# Nanobody swaps against a bacterial alkylated DNA repair protein

How can one binder satisfy oily side chains, exposed backbone and charges of both signs? This site on a bacterial alkylated DNA repair protein combines all three, across strands, a loop and a helix. Every structure and outcome here is a computed prediction, not an assay result.

Target: MIEPEVTICPDYFSPQAATELYIKLRDRIEWDERISARKTACFGLPYNYSGLTYDVTPMHPILTPICDRLQQTLGFEPNSCLINYYQDGRDKMGFHSDEIDNLEDGTQIIIISLGTERKLSFRSKADYSQRLQYLLPHGSLMYMSQKTQEFWSHAIKRANVMDGRISLTFRRIVPE

Starting nanobody: EVQLVESGGGLVQAGGSLRLSCVASGIDLGKSFNAWYRQPPGNERDWVATIYQDQTFYADSVKGRFTVSRDNAKNTLYLQMNSLEPEDTATYYCWDNRDDIWGQGTLVTVSS

The predicted pose of the binder on its target:
């Protein structure tokens, strides 16, 4: 795979709608702060979650309208959302690939980005010198193929920015 | 005044084909996601197909039979429907994400 299979709609939400959503999430989400690199929260079925039958967190009311809009756009309703909150440019996410074994066939991994623009860095698993970066602006939607995770790792590196970013990673997980 | 106008619906026998058109005015279709939906009689509106740039997505029930396309010069969204079945009977709507607008719909009736 020469490049990650990704598509970006830079203005999926209007700037006003994106800002309202950012503020609601920043202020209303009960963040997990145990990781120094960023704040997190998870709703719905965890994508790393197998063997659990009862530890499903309900989709947050702020996220439900977004799931509905994504279904309207792409034809599948997400049932899992991992939220990452980067308070400033010092907050980061190291190189990794998403697990895909539990994902419904034919669905995409979707990233909604809110707040300050950050770069999503991709690195080839076969050759660490092969790298690409994608800008993730305020209100953008990125969707990427599940196959991309087999060949590429991705990261949010430190940046020289003072403002925060929230990412919403949506998936459709097949319950076990 | 922003409008989406569907056309090309009608009565067709099972196994037949139709091509639907959705002409936009007051907006540019190619700037965001565009989709086709359908509403079978007495049922809710169901997603059919989505197009964005060179990417297309289809409901399982229409894969291999329907093709969504867009002509940016004509500001027109198309749905080519082949191998039609009675279950495809519905009012078909086009949708634009940027402005969150729907067309008025065009009725497709597939006779057995």
């Amino acid at each position: 795979m020469i490049e990650p299979e990704v598509t970006i709609c830079p203005d999926y939400f209007s700037p006003q709608a994106a800002t309202e959503l950012y503020i609601k999430l920043r202020d209303r989400i009960e963040w997990d702060e145990r990781i120094s690199a960023r704040k997190t929260a998870c709703f719905g079925l965890p994508y790393n979650y197998s063997g659990l039958t009862y530890d499903v967190t309900p989709m947050h009311p702020i996220l439900t309208p977004i799931c509905d809009r994504l279904q309207q756009t792409l034809g599948f309703e997400p049932n899992s959302c991992l939220i990452n909150y980067y308070q400033d440019g010092r907050d980061k996410m190291g190189f990794h690939s998403d697990e895909i074994d539990n994902l419904e066939d034919g669905t995409q991994i979707i990233i909604i980005s809110l707040g300050t623009e950050r770069k999503l860095s991709f690195r080839s698993k076969a050759d660490y010198s092969q790298r690409l970066q994608y800008l993730l602006p305020h209100g953008s939607l990125m969707y990427m193929s599940q196959k991309t995770q087999e060949f590429w790792s991705h990261a949010i590196k430190r940046a020289n920015v003072m403002d925060g970013r929230i990412s919403l990673t949506f998936r459709r997980i097949v319950p076990e | 005044e922003v409008q989406l106008v569907e056309s090309g619906g009608g009565l067709v026998q099972a196994g037949g084909s139709l091509r639907l058109s959705c002409v936009a005015s007051g907006i540019d279709l190619g700037k965001s996601f565009n989709a086709w939906y359908r509403q079978p009689p007495g049922n809710e509106r169901d997603w059919v197909a989505t197009i964005y740039q060179d990417q297309t997505f289809y409901a399982d029930s229409v894969k291999g039979r329907f093709t969504v396309s867009r002509d940016n010069a004509k500001n027109t969204l198309y749905l080519q429907m082949n191998s039609l079945e009675p279950e495809d009977t519905a009012t078909y709507y086009c949708w634009d994400n940027r402005d969150d607008i729907w067309g008025q719909g065009t009725l497709v009736t597939v006779s057995s």

Numbering runs sequentially along each chain, without an antibody scheme. Each trial swaps binder residues in the reference, the best design so far.

## Trial 1: tryptophan 95 to asparagine

Predicted affinity is far lower. In CDR3, Trp95 lies against the target's Arg69, Gln72 and Thr73. Small, polar asparagine probably cannot replace that broad surface, and no reliable pose emerges.

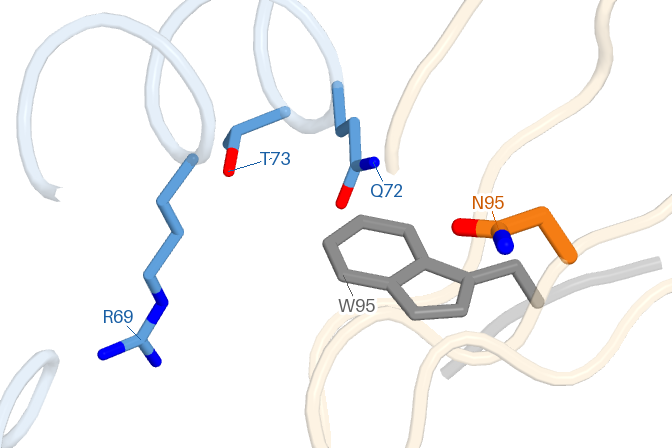
Tryptophan 95 to asparagine beside Arg69, Gln72 and Thr73, with the old side chain gray, the new orange and target residues blue. Each close-up shows one of several predicted models, with close polar atoms joined by dashes; the text counts only contacts that most of the models share.

## Trial 2: threonine 50 to tryptophan

This swap is predicted to diminish binding sharply. Thr50 in CDR2 rests on the target's Thr73 and hydrogen-bonds to its backbone. Tryptophan lacks the hydroxyl and may crowd the helix; its placement is uncertain.

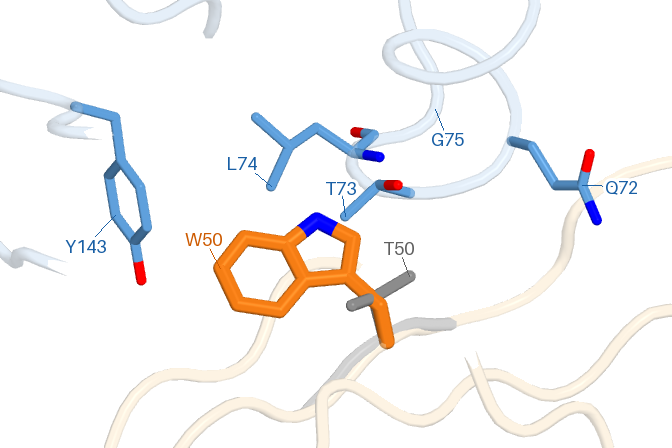
Threonine 50 to tryptophan, overlaid on the earlier pose near target Gln72, Thr73 and Leu74.

## Trial 3: tyrosine 52 to methionine

Predicted affinity is much higher, making this the reference. Tyr52 in CDR2 touched the target's Thr7 and Cys9 and hydrogen-bonded to the Ile8 backbone. Methionine keeps Cys9 and reaches Leu74 and Leu141, suggesting that nonpolar packing outweighs the lost bond. The binder's framework Trp47 also gains a hydrogen bond to the target's Thr73 backbone.

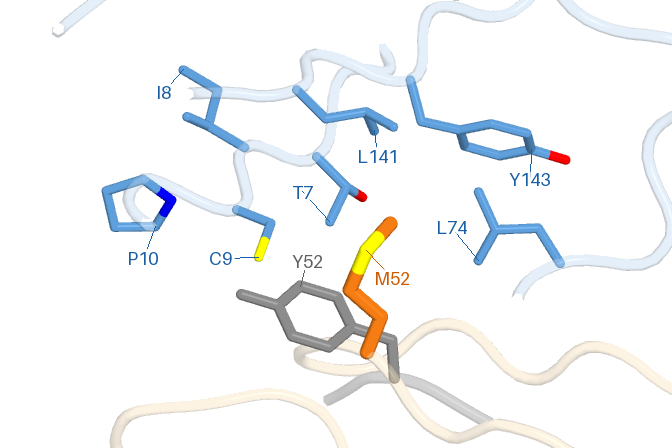
Tyrosine 52 to methionine among target Cys9, Leu74 and Leu141.

## Trial 4: methionine 52 to phenylalanine, glutamine 55 to serine, asparagine 97 to histidine

Together these are predicted to diminish binding greatly. Phe52 leaves the target's leucines to lie along Thr7, Ile8 and Cys9, while Ser55 in CDR2 hydrogen-bonds to Thr7 and Tyr143. In CDR3, His97 touches the target's Tyr12 but loses asparagine's hydrogen bonds to Arg69 and the Asp11 backbone. Trp47 loses its new bond too. Those losses may matter, but no swap is isolated.

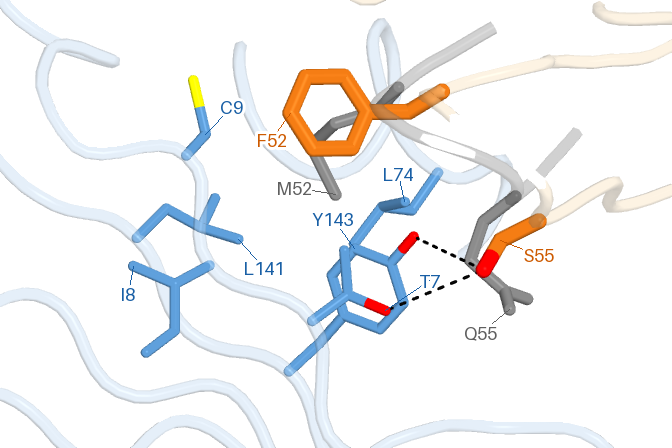
Methionine 52 to phenylalanine and glutamine 55 to serine near target Thr7, Cys9 and Tyr143.

## Trial 5: glutamine 55 to serine, phenylalanine 57 to glutamine, asparagine 97 to histidine

The trio has far lower predicted affinity. In the reference, Gln55 touches the target's Thr7, and Phe57, also in CDR2, covers Leu74 and Tyr143. With these and Asn97 replaced, no dependable pose remains to explain the drop.

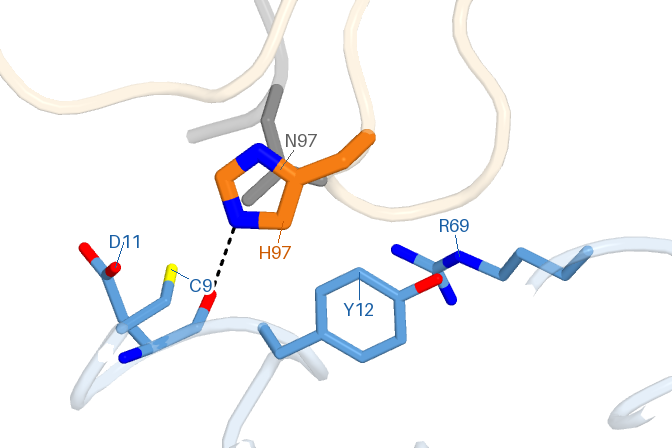
Asparagine 97 to histidine near target Asp11, Tyr12 and Arg69.

## Trial 6: phenylalanine 33 to arginine, asparagine 97 to aspartate

Predicted affinity falls steeply. Phe33 in CDR1 nestles among the target's Cys9, Tyr12 and Thr73, probably a poor place for charge. Aspartate might also be repelled by the target's Asp11, though the pose is too uncertain to tell.

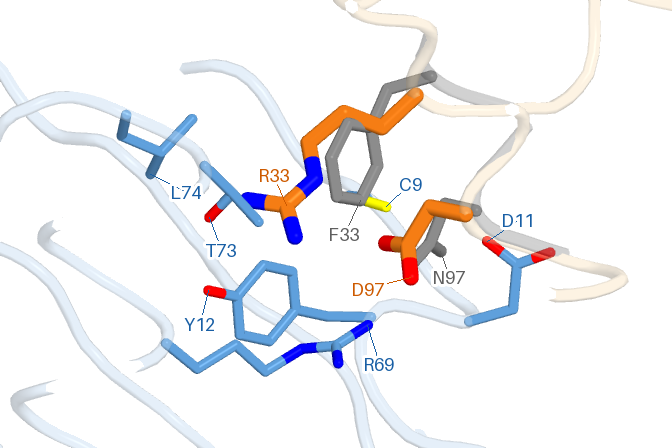
Phenylalanine 33 to arginine and asparagine 97 to aspartate, overlaid on the earlier pose near target Cys9, Asp11 and Tyr12.

## Trial 7: phenylalanine 57 to glutamine, asparagine 97 to histidine

The pair is predicted to diminish binding markedly. Gln57 hydrogen-bonds to the target's Tyr143, and His97 bonds to Asp11 but not Arg69. The binder's positions 52 and 57 both lose the target's Leu74, although Phe33 picks it up. The new polar contacts apparently do not compensate.

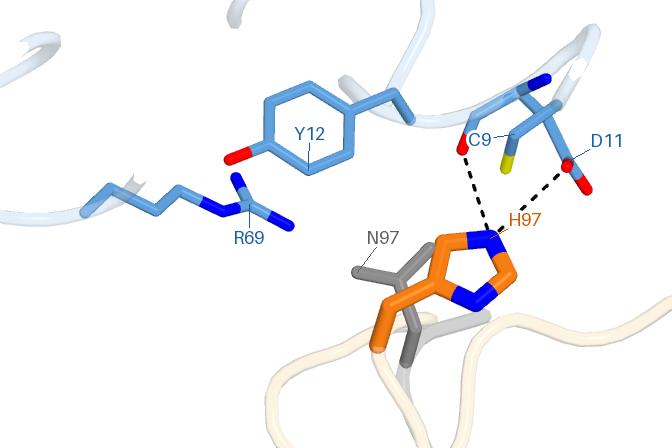
Asparagine 97 to histidine beside target Cys9, Asp11 and Tyr12.

## Trial 8: phenylalanine 33 to tyrosine, threonine 50 to valine

Predicted affinity is much lower, with no trustworthy pose. Tyrosine adds a hydroxyl to a closely packed ring, while valine removes the one suited to bonding with the target's Thr73 backbone. Either could be responsible.

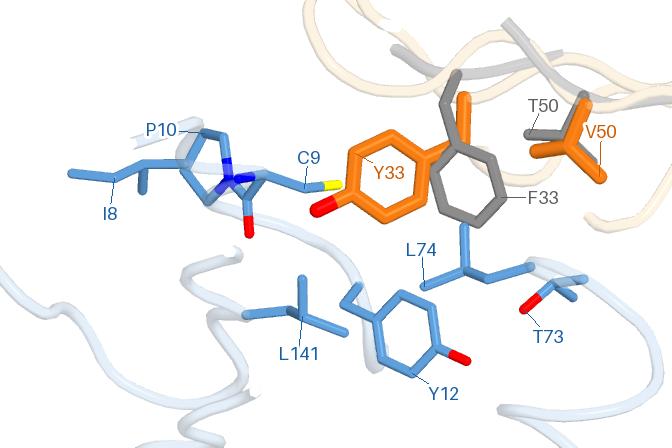
Phenylalanine 33 to tyrosine and threonine 50 to valine, overlaid on the earlier pose near target Cys9, Tyr12 and Thr73.

## Trial 9: lysine 31 to glycine, methionine 52 to phenylalanine, asparagine 97 to histidine

This combination is predicted to boost binding and becomes the reference. Phe52 again follows the target's Thr7 to Cys9, but His97 now hydrogen-bonds to both Arg69 and the Tyr12 backbone. Position 31 in CDR1 only grazes the target, before and after.

Trial 4 differed only in keeping Lys31 and carrying Ser55. Glycine may let the loops settle differently, but its contacts do not establish that.

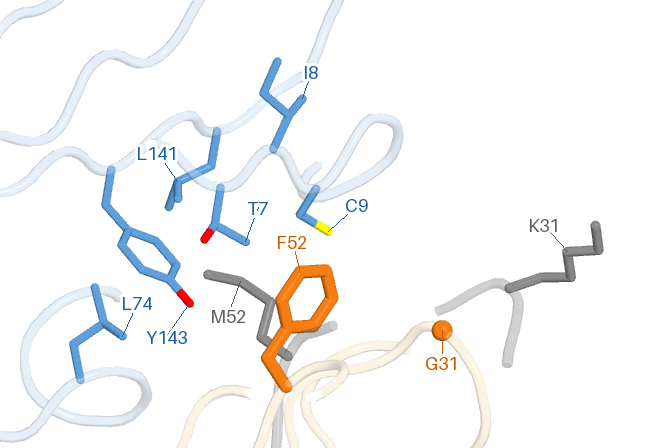
Methionine 52 to phenylalanine and lysine 31 to glycine, with target Thr7, Ile8 and Cys9.

## Trial 10: aspartate 28 to threonine

Predicted affinity drops greatly. Neither residue at this CDR1 position has lasting contact with the target, so contacts offer no explanation. An effect on loop shape is possible.

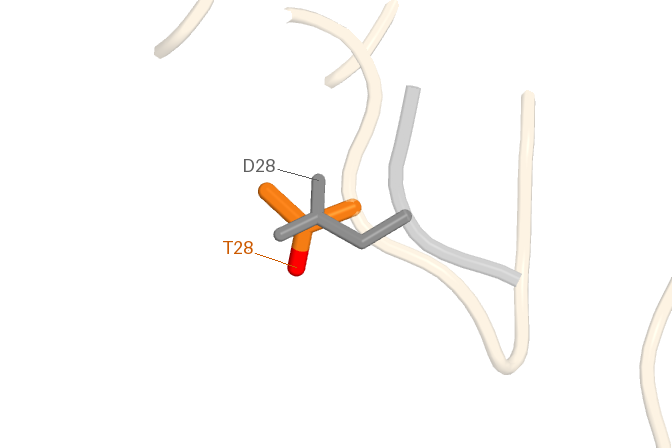
Aspartate 28 to threonine, with no target residue close enough to draw.

## Trial 11: threonine 50 to isoleucine

Isoleucine is predicted to diminish binding severely and yields no convincing pose. It keeps threonine's branching but is larger and has no hydroxyl, suggesting that the target's Thr73 backbone needs a compact hydrogen-bonding partner.

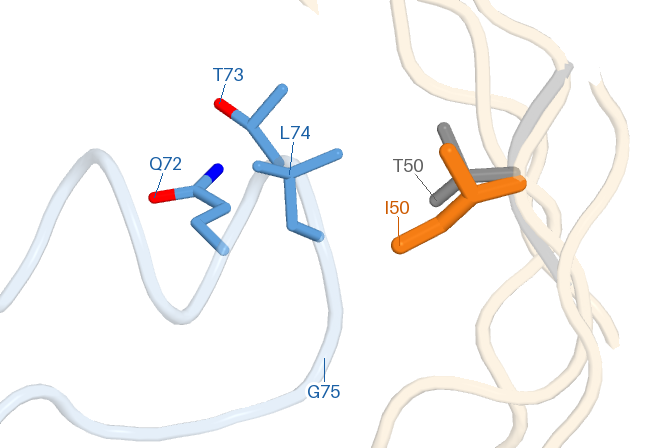
Threonine 50 to isoleucine, overlaid on the earlier pose near target Thr73 and Leu74.

## Trial 12: threonine 50 to glycine, phenylalanine 52 to isoleucine

Far lower predicted affinity follows, and the pose is unresolved. Glycine removes the side chain facing the target's Thr73, while isoleucine replaces the flat ring along Thr7 to Cys9. Their effects cannot be separated.

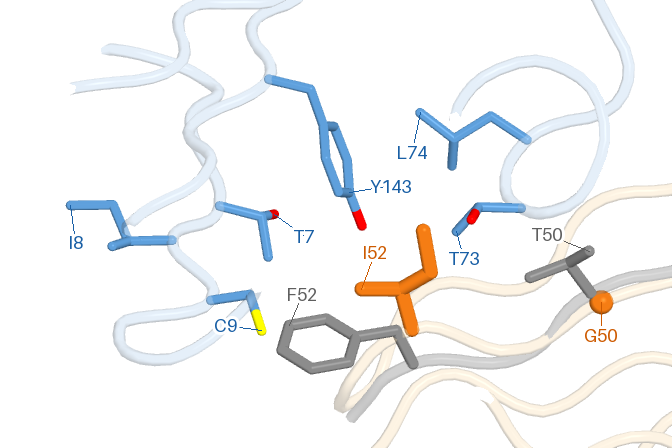
Phenylalanine 52 to isoleucine and threonine 50 to glycine, overlaid on the earlier pose near target Ile8, Cys9 and Thr73.

## Trial 13: phenylalanine 33 to tyrosine, histidine 97 to tyrosine, aspartate 100 to leucine

These swaps are predicted to diminish binding heavily. Leucine cannot form the salt bridge that Asp100 in CDR3 makes with the target's Arg69, and both tyrosines may crowd Tyr12. Without a credible pose, these remain guesses.

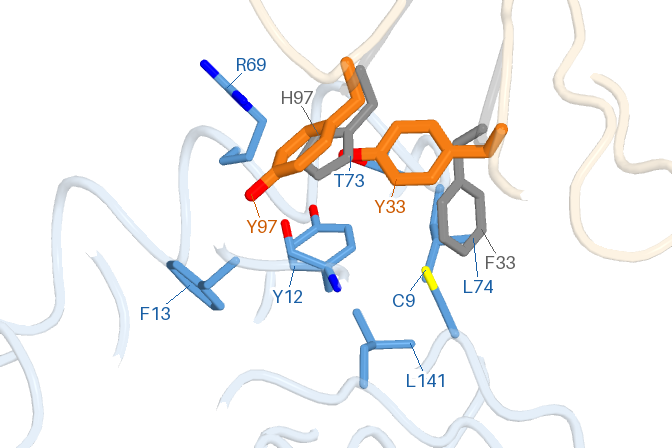
Phenylalanine 33 to tyrosine and histidine 97 to tyrosine, overlaid on the earlier pose near target Tyr12, Arg69 and Thr73.

## Trial 14: phenylalanine 33 to tyrosine, phenylalanine 52 to methionine, aspartate 100 to arginine

Predicted affinity is far lower. Tyr33 loses the target's Leu74 and Tyr143, which Met52 takes up. Arg100 replaces the salt bridge with a like charge beside the target's Arg69, and the binder's Trp95 loses Arg69 and Thr73. Repulsion plausibly contributes.

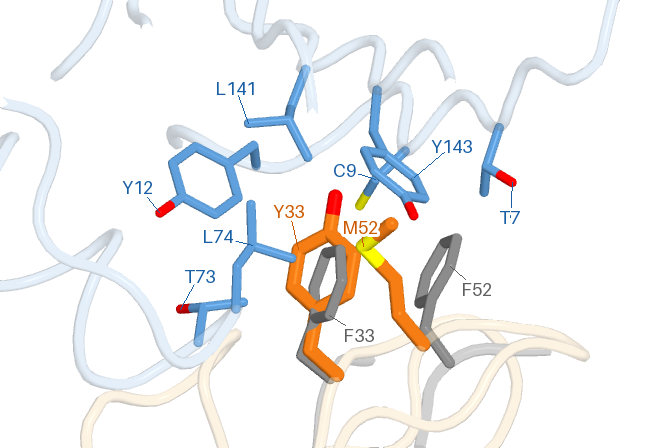
Phenylalanine 33 to tyrosine and phenylalanine 52 to methionine near target Cys9, Leu74 and Tyr143.

## Trial 15: histidine 97 to leucine, arginine 98 to glycine

A large fall in affinity is predicted, with no settled pose. These CDR3 swaps remove His97's hydrogen-bonding ring and Arg98's salt bridge to the target's Asp11, probably leaving that polar patch poorly partnered.

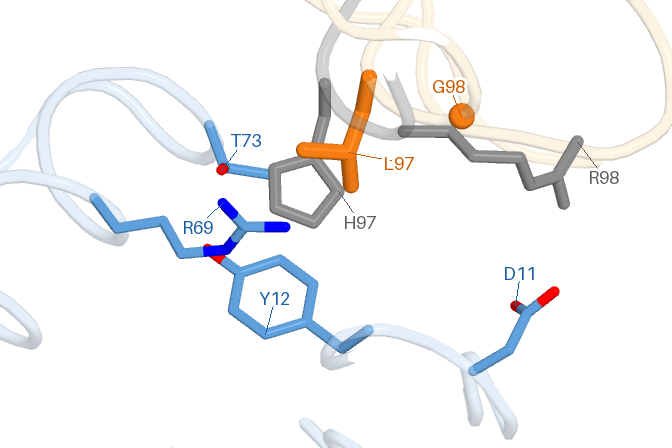
Histidine 97 to leucine and arginine 98 to glycine near target Asp11, Tyr12 and Arg69.

## Trial 16: glutamine 55 to serine, phenylalanine 57 to glutamine

Predicted affinity is higher, and both swaps are kept. Where Gln55 only brushed the target, Ser55 sits against Thr7 and hydrogen-bonds to Tyr143. Gln57 gives up phenylalanine's packing, while the binder's Phe33 exchanges target Leu74 for Leu141. Trial 5 differs only in having Lys31 and Met52, so the pair's value appears to depend on its surroundings.

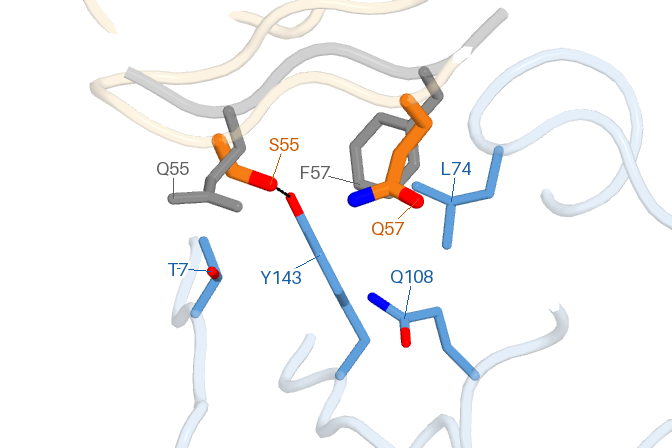
Glutamine 55 to serine and phenylalanine 57 to glutamine near target Thr7, Gln108 and Tyr143.

## The final design

The best design comes from trial 16 and carries Gly31, Phe52, Ser55, Gln57 and His97. Its interface is confidently modelled, and its predicted affinity is far higher than the start's.

Final nanobody: EVQLVESGGGLVQAGGSLRLSCVASGIDLGGSFNAWYRQPPGNERDWVATIFQDSTQYADSVKGRFTVSRDNAKNTLYLQMNSLEPEDTATYYCWDHRDDIWGQGTLVTVSS

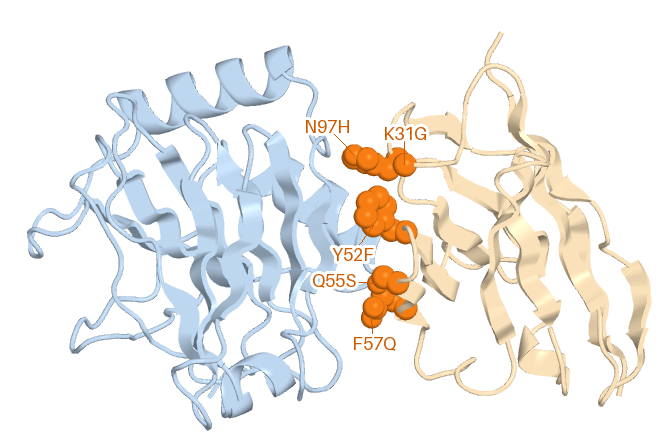
The final complex, with target pale blue, binder pale orange and changed side chains as orange spheres.

## What this target wants

Along the target's helix, the predictions favor a broad Trp95 and a small, hydroxyl-bearing Thr50, supported by the untested framework residues Tyr37 and Trp47. Around the target's Cys9, they favor nonpolar side chains: phenylalanine at binder position 33, and methionine or, in the right company, phenylalanine at 52.

The favored polar pairings are binder Arg98 with target Asp11, and binder Asp100 and His97 with target Arg69. His97, Ser55 and Gln57 accompany gains only in designs that also carry Gly31 and Phe52.

The predictions argue against asparagine at 95, bulky or nonpolar replacements at 50 and, less directly, added polarity at 33 or positive charge at 100. They also favor keeping Asp28, although it makes no steady contact with the target.